Side-chain swaps in a minibinder against a Cellvibrionales PBP domain-containing protein

The starting design is an 81-residue helical minibinder, and its target is a PBP domain-containing protein from Cellvibrionales, possibly a single domain of it. Every structure and every effect on binding described here comes from computation, and none has been measured.

Target sequence: MRALPFLAWLAIVALSANASAEPILIHNPDLQGEDFSTRSLVKVYAMQKRVWSDGTAVRVFVMPDDSETHRQFVADYLRMQPYQLNRLWHRLVFSGTGTRPREVNSVKEMIEQVRNTPGAIGYIDSADAGAVDAAMKTGSDHE

Starting design: SELTLREVRELIRDFIRDLREEIEEERRAGRNGPPAIRKFRRFLRLLIDDFIREVLRRTPGNPELQREFLRELRRALRRLA

Predicted structure:
């Protein structure tokens, strides 16, 4: 009669896995109307696009490269693997032509930095979408 | 989802192409003093380490595929050198 705890555990794990959702791009509220296409985002995250169309400095925030949210974001929005993005950053450092993006270590820190830093862009898991204002998300929510 | 052997081979092929591009770029730059060579070698080492970590992370619980990956990557890196 020990099978019941195991089956209950499987159901809980399955429900938790189904609660995991897709990455969501977030940005400073003042960046409405900027281009967030894959082509533009690749240049932004490669630290090549350094100024938004309105003249604001681009400020990129990332999670650690071993986080699931980071991996999903890089795959879904940049169409890359994390090691390919790391290659671009290593090249900037190696050539002395740029710096790595700033790393944050929590969803709370990501949201706070993006909300409060002019020109900021970042991402979260969609499970955390309730913690951000609508102005921090792209207009694609209406399509 | 876990990587298959076919997908691992495709990743190796793409990665070796990326390394070849970096080597060619450095050659065109003409940086050939010992400090520049050491710095470039360290740069390539970081790229290789990141790639290995990524593939090993995506093949959990499959040590046979991990061994085949490392064997094939080592072979490909030797041909590149």
């Amino acid at each position: 009669m020990r099978a019941l705890p195991f089956l209950a555990w499987l159901a809980i794990v399955a429900l938790s896995a189904n609660a995991s959702a897709e990455p969501i791009l977030i940005h400073n509220p003042d960046l409405q109307g900027e281009d967030f296409s894959t082509r533009s985002l690749v240049k932004v995250y490669a630290m090549q696009k350094r100024v938004w169309s309105d003249g604001t400095a681009v400020r990129v925030f990332v999670m650690p490269d071993d986080s699931e949210t980071h991996r999903q974001f890089v795959a879904d929005y940049l169409r890359m693997q994390p090691y390919q993005l790391n290659r671009l950053w290593h090249r900037l450092v190696f050539s002395g032509t740029g710096t790595r993006p700033r790393e944050v270590n929590s969803v709370k820190e990501m949201i706070e930095q993006v909300r409060n830093t002019p020109g900021a862009i970042g991402y979260i898991d969609s499970a955390d979408a309730g913690a951000v204002d609508a102005a921090m998300k792209t207009g694609s929510d209406h399509e | 989802s876990e990587l298959t052997l076919r997908e691992v081979r495709e990743l190796i092929r793409d990665f070796i192409r990326d390394l070849r591009e970096e080597i060619e770029e450095e050659r065109r730059a003409g940086r050939n003093g010992p400090p520049a060579i050491r710095k470039f070698r360290r740069f390539l080492r970081l790229l290789i380490d990141d790639f290995i970590r990524e593939v090993l992370r995506r093949t959990p619980g499959n040590p046979e595929l991990q061994r085949e990956f490392l064997r094939e990557l080592r072979r490909a890196l030797r041909r590149l050198a």

The binder lays its first two helices against a mostly helical stretch of the target, from Q81 to F94. On helix 1, F15 rests against the target's Y83, the acidic D18, E21 and E22 gather around the target's R87, and E26 reaches the target's F94. Helix 2 runs along the same stretch. Its K39, F40 and F43 surround F94, L46 and L47 lie against the target's H90, and F51 and E54 meet Y83. Nearby, the binder's D50 and R57 approach a target loop carrying D65 and D66.

Each step makes one swap in the template, meaning the best design so far, and is judged against it. A swap is carried forward only if it improves the prediction.

1. E26T replaces a helix 1 glutamate that leans on the target's F94. The variant comes out behind in the prediction, and the template stays. Threonine only grazes F94, and the binder's D50 loses its contact with the target's N86. Threonine branches close to the backbone and suits helices less well than glutamate, which may explain the cost.

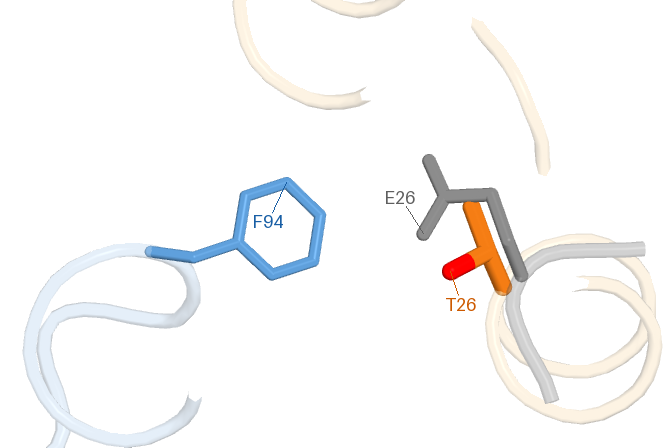
E26T beside the target's F94, with the old side chain in gray, the new one in orange and target residues in blue. The close-ups each come from a single predicted structure, whose polar contacts are dashed; the text goes by what most predictions agree on, which may be fewer bonds.

2. K39R changes a helix 2 lysine that lies against the target's F94 and hydrogen-bonds to its backbone. The prediction is essentially unchanged, so lysine remains. Arginine makes the same contact and the same bond. Both residues offer a long stem with a hydrogen-bond donor at the tip, which seems to be enough here.

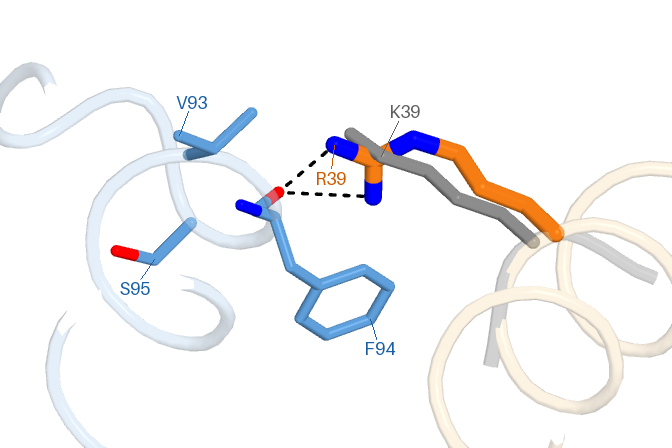
K39R with the target's V93, F94 and S95.

3. F51L removes the helix 2 aromatic ring that sits against the target's Y83. This swap is computed to be unfavorable and is dropped. Leucine still reaches Y83, but the binder's E54 loses contact with the target's P82, and its E26 with the target's F94. A smaller, nonplanar side chain probably supports the tyrosine less well, letting the binder shift.

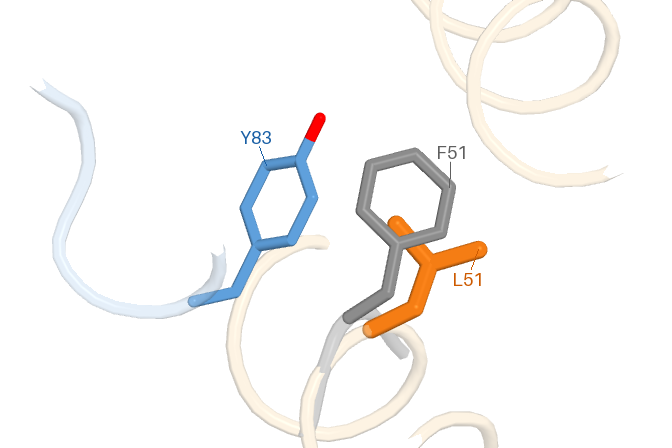
F51L next to the target's Y83.

4. E26D shortens the glutamate touching the target's F94 while keeping its charge. The result is computed to be about neutral, and the template is unchanged. Aspartate makes only faint contact with F94, while the binder's R31 now leans on that ring. Threonine loosens the same contact and fares worse, so that loosening alone is unlikely to explain step 1.

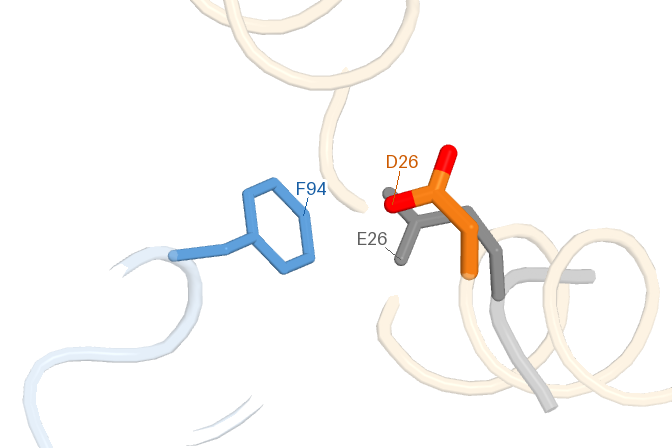
E26D near the target's F94.

5. E26P puts proline in place of the same helix 1 glutamate beside the target's F94. It falls far behind in the prediction and is discarded. Proline has no consistent contact with the target, and the binder's D50 again parts from the target's N86. Proline lacks the backbone NH used in helical hydrogen bonding, so a disturbed helix 1 is the likely cause.

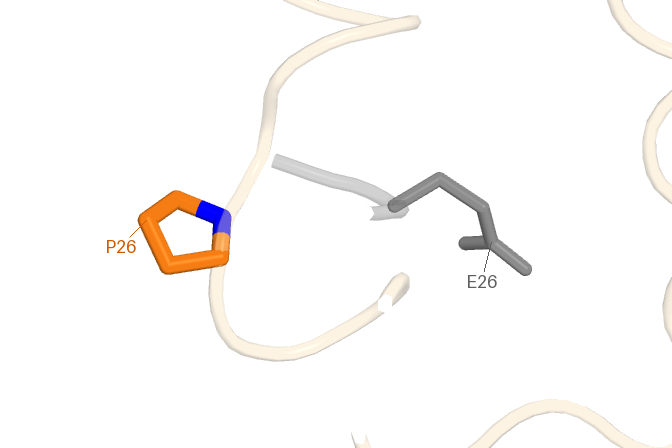
E26P, with the old binder overlaid on the new pose and no target residue near enough to draw.

6. F43M alters a helix 2 phenylalanine that spans the target's H90, R91 and F94. The computed effect is unfavorable, so phenylalanine stays. Methionine keeps H90 and F94 but no longer touches R91. A thin, flexible chain presumably cannot cover this patch as a broad ring does.

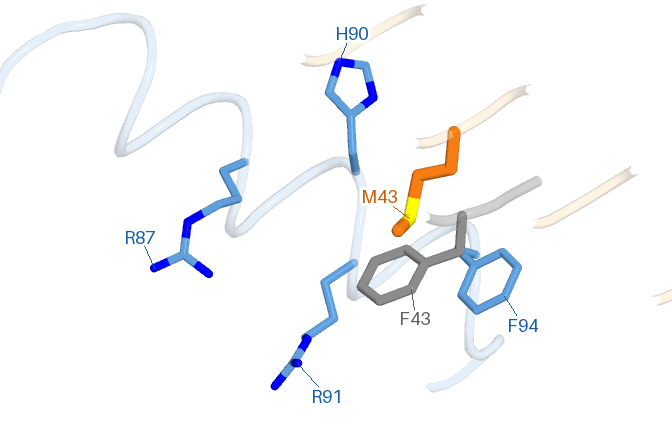
F43M among the target's R87, H90, R91 and F94.

7. E22D trims a helix 1 glutamate that lies against the target's R87 and forms salt bridges with R87 and R91. This design comes out ahead in the prediction and becomes the template. Aspartate retains only the salt bridge to R87. Elsewhere, the binder's L11 gains contact with the target's Q81 and its E25 with the target's R91, although its R31 nears the like-charged R91 and its D50 loses contact with the target's N86. The shorter acid may let helix 1 settle more comfortably, but these mixed changes give no clear explanation.

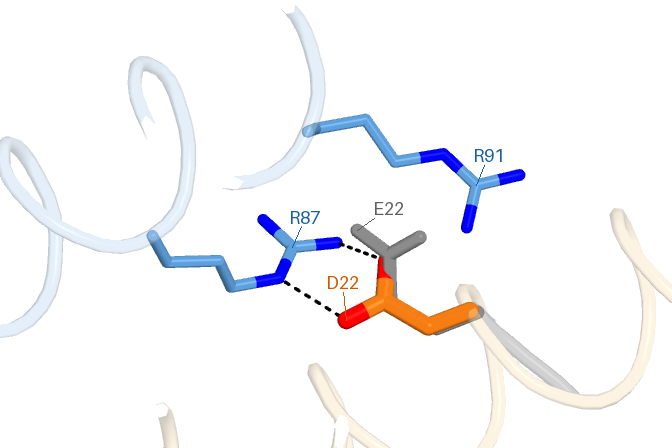
E22D facing the target's R87 and R91.

8. D18R reverses the charge of a helix 1 aspartate that touches the target's R87 and shares a backbone hydrogen bond with it. The swap is computed to be strongly unfavorable, and D18 is kept. The new arginine still touches R87, putting positive charge beside positive charge. The binder's E21 loses its salt bridge to R87, and its L11 leaves the target's Q81. Repulsion within a formerly acidic cluster is the likely reason.

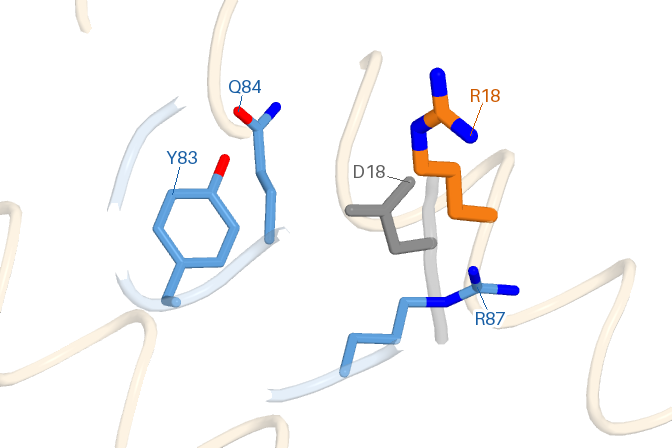
D18R with the target's Y83, Q84 and R87.

9. R58V exchanges a helix 2 arginine that hydrogen-bonds to the target's Q81. The prediction puts the variant far behind, and it is set aside. Valine loses that bond and only brushes the target's S16. The binder's E54 also loses a hydrogen bond to the backbone of the target's Y83, while its R57 moves against the like-charged R71 of the target. A short, branched, nonpolar residue probably lacks the reach and polarity to hold this end of the helix in place.

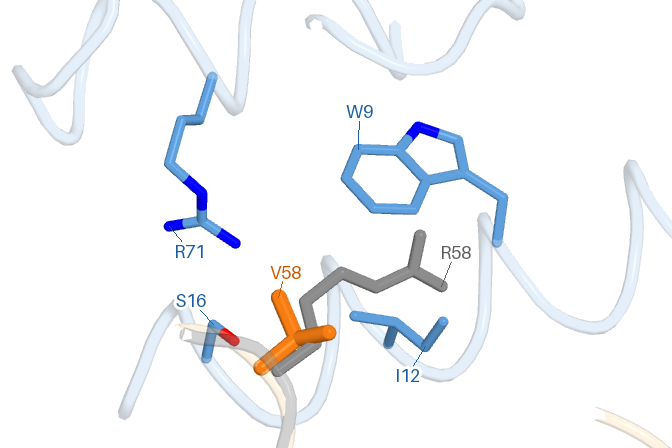
R58V, with the old binder overlaid on the new pose, near the target's W9, I12, S16 and R71.

10. F51M substitutes methionine for the ring resting on the target's Y83. Here the computed effect is heavily unfavorable, leaving the template as it is. Methionine still touches Y83, and the binder's D22 gains a salt bridge to the target's R91. However, the binder's E54 loses its bond to the Y83 backbone, and its R57 crowds the target's R71. As with leucine, touching Y83 does not appear to be enough without the ring's shape.

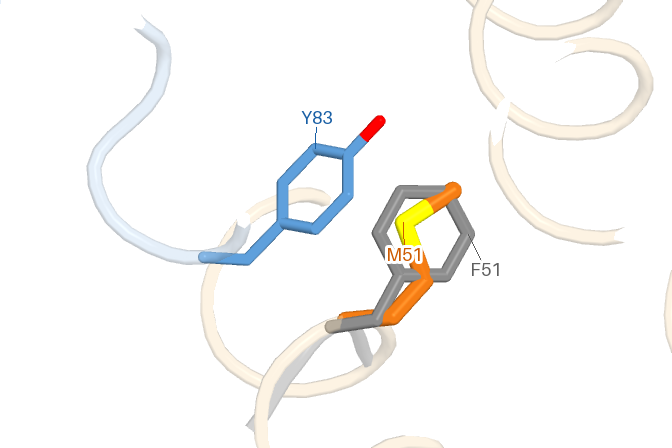
F51M against the target's Y83.

11. E54L replaces a helix 2 glutamate that contacts the target's P82 and Y83 and hydrogen-bonds to the Y83 backbone. The variant comes out far ahead in the prediction and is the new template, now carrying E22D and E54L. Leucine gives up the hydrogen bond but keeps P82 and Y83 and adds the target's D65 and D66. The binder's R53 forms a salt bridge with D65, its F15 gains a backbone hydrogen bond with Y83, and its D22 bridges to the target's R91. Meanwhile the binder's E25 and E26 lose their contacts with R91 and the target's F94, respectively. Removing a negative charge near the acidic loop probably lets helix 2 approach it, while leucine supplies a nonpolar surface for the proline and tyrosine rings.

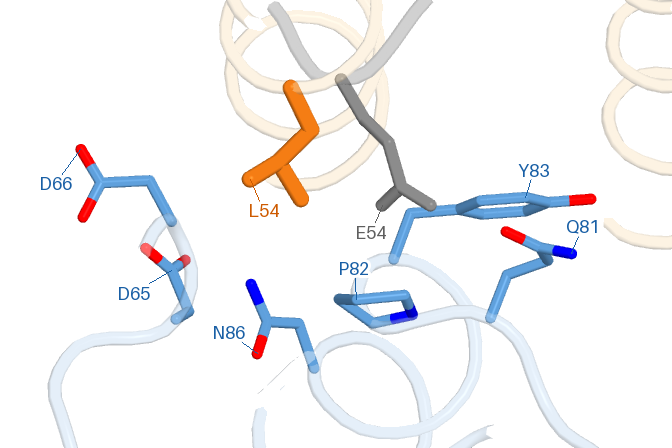
E54L amid the target's D65, D66, Q81, P82, Y83 and N86.

12. F51I places isoleucine where phenylalanine meets the target's Y83. This is computed to be very unfavorable and is not kept. Isoleucine makes no lasting contact with the target. The binder's F15 loses its backbone bond with Y83, its L11 leaves the target's Q81, and its L54 leaves the target's D65. The shorter, branched side chain seems unable to fill the ring's space, loosening the neighboring contacts.

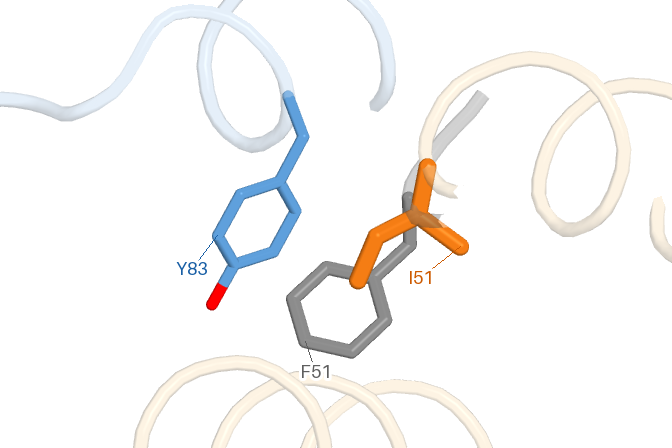
F51I near the target's Y83.

13. E26W brings a large aromatic to helix 1, where the template's glutamate now only skims the target's F94. The variant comes out level in the prediction, so glutamate stays. Tryptophan does rest against F94, with no evident benefit. That ring already has partners on the binder's helix 2, and further contact at this edge may add little.

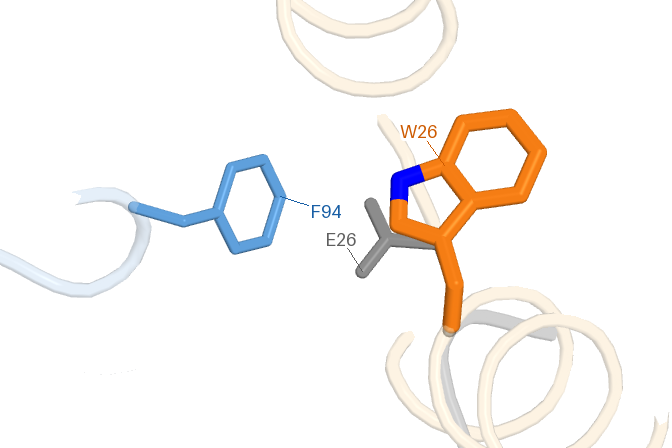
E26W alongside the target's F94.

14. R53Q neutralizes the helix 2 arginine that forms a salt bridge with the target's D65. The design lands far behind in the prediction, and arginine is retained. Glutamine finds no stable partner on the target, and the binder's L54 loses both D65 and the target's D66. The salt bridge probably holds the acidic loop close enough for leucine to touch it. Thus a residue with no target contact in the starting design has come to matter.

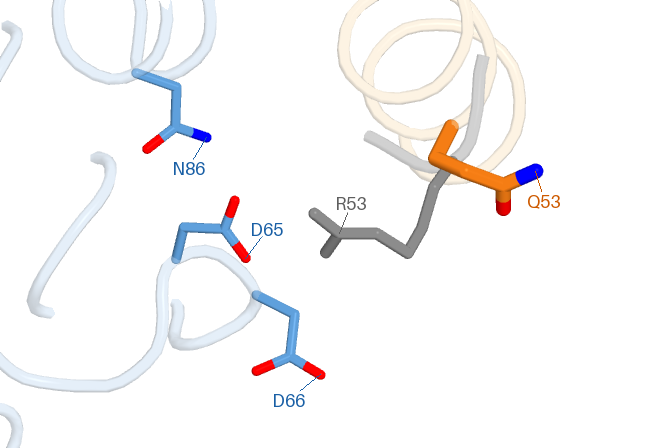
R53Q with the target's D65, D66 and N86.

15. L54Q puts a polar amide in place of the leucine touching the target's D65, D66, P82 and Y83. The computed change is unfavorable, and leucine remains. Glutamine behaves much like the original glutamate, contacting P82 and Y83 and bonding to the Y83 backbone, but missing the acidic loop. The binder's F15 also loses its backbone bond with Y83. Since glutamine is uncharged, leucine's advantage likely involves its nonpolar shape as well as the absence of charge.

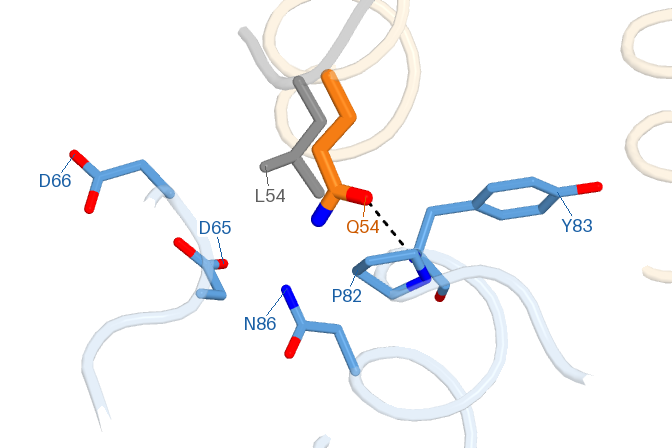
L54Q among the target's D65, D66, P82, Y83 and N86.

16. F51V installs a small, branched residue in place of the ring against the target's Y83. It trails far behind in the prediction and is dropped. Valine does touch Y83, and the binder's L11 moves from the target's Q81 onto that tyrosine, but the binder's L54 loses the target's D65 and D66. Leucine, methionine, isoleucine and valine have each been computed to be unfavorable here, suggesting that the size and flatness of phenylalanine matter beyond hydrophobicity.

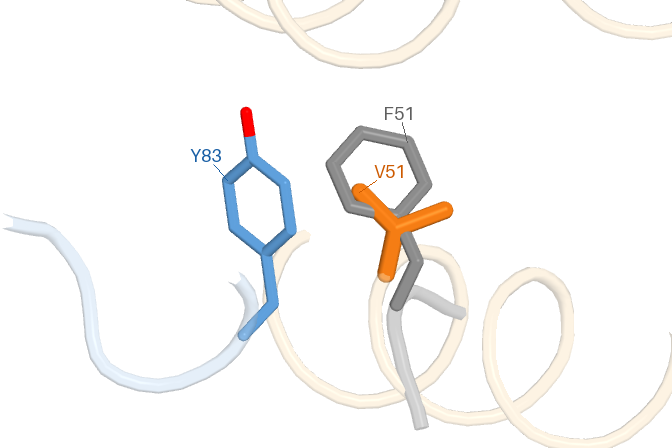
F51V beside the target's Y83.

17. D50P changes a helix 2 aspartate that hydrogen-bonds to the target's N86 and H90, touches N86, and sits near the like-charged D65 of the target. The swap is computed to be sharply unfavorable, so the template holds. Proline forms neither bond and makes only slight contact with N86. Losses spread to both ends of the interface: the binder's K39 and F15 lose their hydrogen bonds with the target's F94 and Y83, respectively, and its L11 leaves the target's Q81. A distorted helix and the missing polar contacts could both contribute, and this swap cannot separate them.

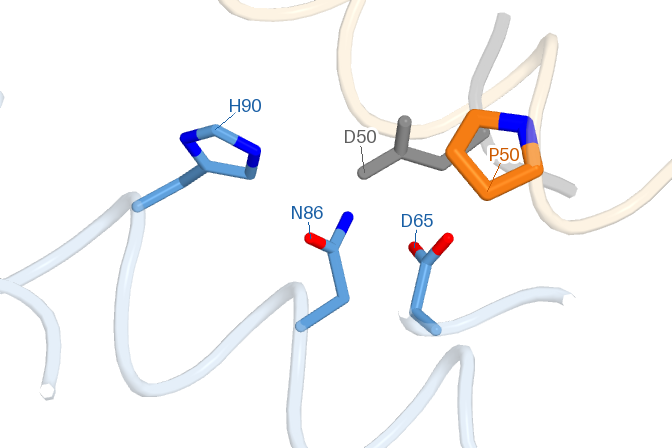
D50P with the target's D65, N86 and H90.

18. K39R is applied to the current template, where lysine still lies against the target's F94 and bonds to its backbone. The prediction shows no appreciable difference, and the swap is not carried forward. Arginine preserves both interactions, while the binder's E26 regains contact with F94. As in step 2, the two basic residues appear interchangeable.

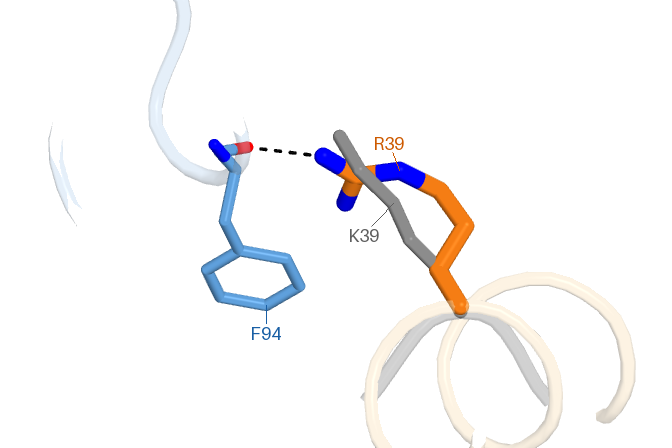
K39R at the target's F94.

19. L47Q makes a polar residue of the helix 2 leucine lying against the target's R87 and H90. This variant comes out behind in the prediction, and leucine is kept. Glutamine touches the same residues, so the contact pattern does not explain the loss. One possibility is that an amide pays a price for shedding water between the arginine stem and the histidine ring, where leucine fits at little cost.

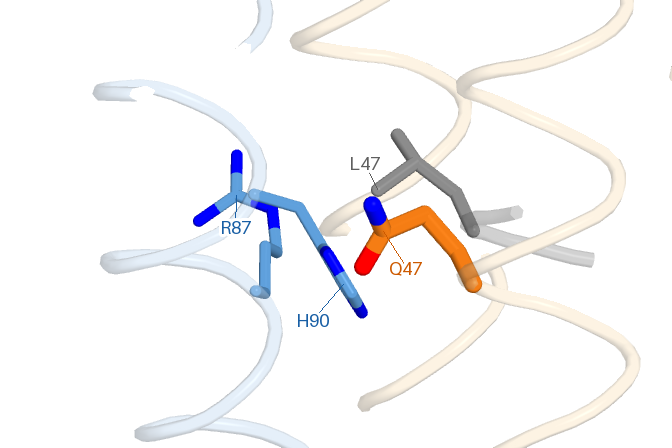
L47Q against the target's R87 and H90.

The best design overall is the template from step 11, which carries E22D and E54L. It comes out far ahead of the starting design in the prediction, and its interface is modelled with confidence.

Final design: SELTLREVRELIRDFIRDLREDIEEERRAGRNGPPAIRKFRRFLRLLIDDFIRLVLRRTPGNPELQREFLRELRRALRRLA

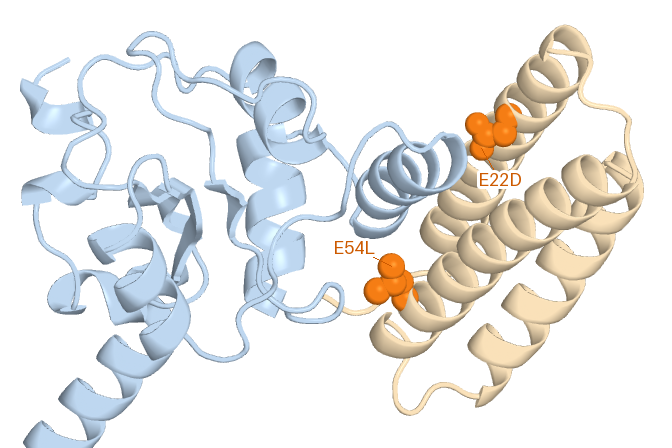
The whole final complex, with the target in pale blue, the binder in pale orange and the side chains changed from the start as orange spheres.

On this target, the predictions favor a nonpolar strip along the binder's helix 2. It has phenylalanine at 43 across the target's H90, R91 and F94, leucine at 47 against the target's R87 and H90, and phenylalanine at 51 against the target's Y83. Leucine at 54 extends the strip between the target's P82 and Y83 and its acidic loop, and is the largest computed gain from any swap.

Around that strip, the predictions favor matched charges and hydrogen bonds. The target's R87 and R91 suit an acidic helix 1, with aspartate at 18 and aspartate rather than glutamate at 22. The target's D65 suits arginine at binder position 53, and its N86 and H90 form hydrogen bonds with the binder's D50. Arginine is preferred to valine at 58, although in the final model it lies by the target's R71 instead of bonding to Q81, so its role is less certain. Position 39 takes lysine or arginine, and position 26 tolerates glutamate, aspartate or tryptophan.

The predictions disfavor proline at binder positions 26 and 50, threonine at 26, positive charge at 18, and loss of the charge at 53. They also disfavor polar side chains at 47 and 54, and aliphatic replacements for the rings at 43 and 51, even when the replacement still touches the target.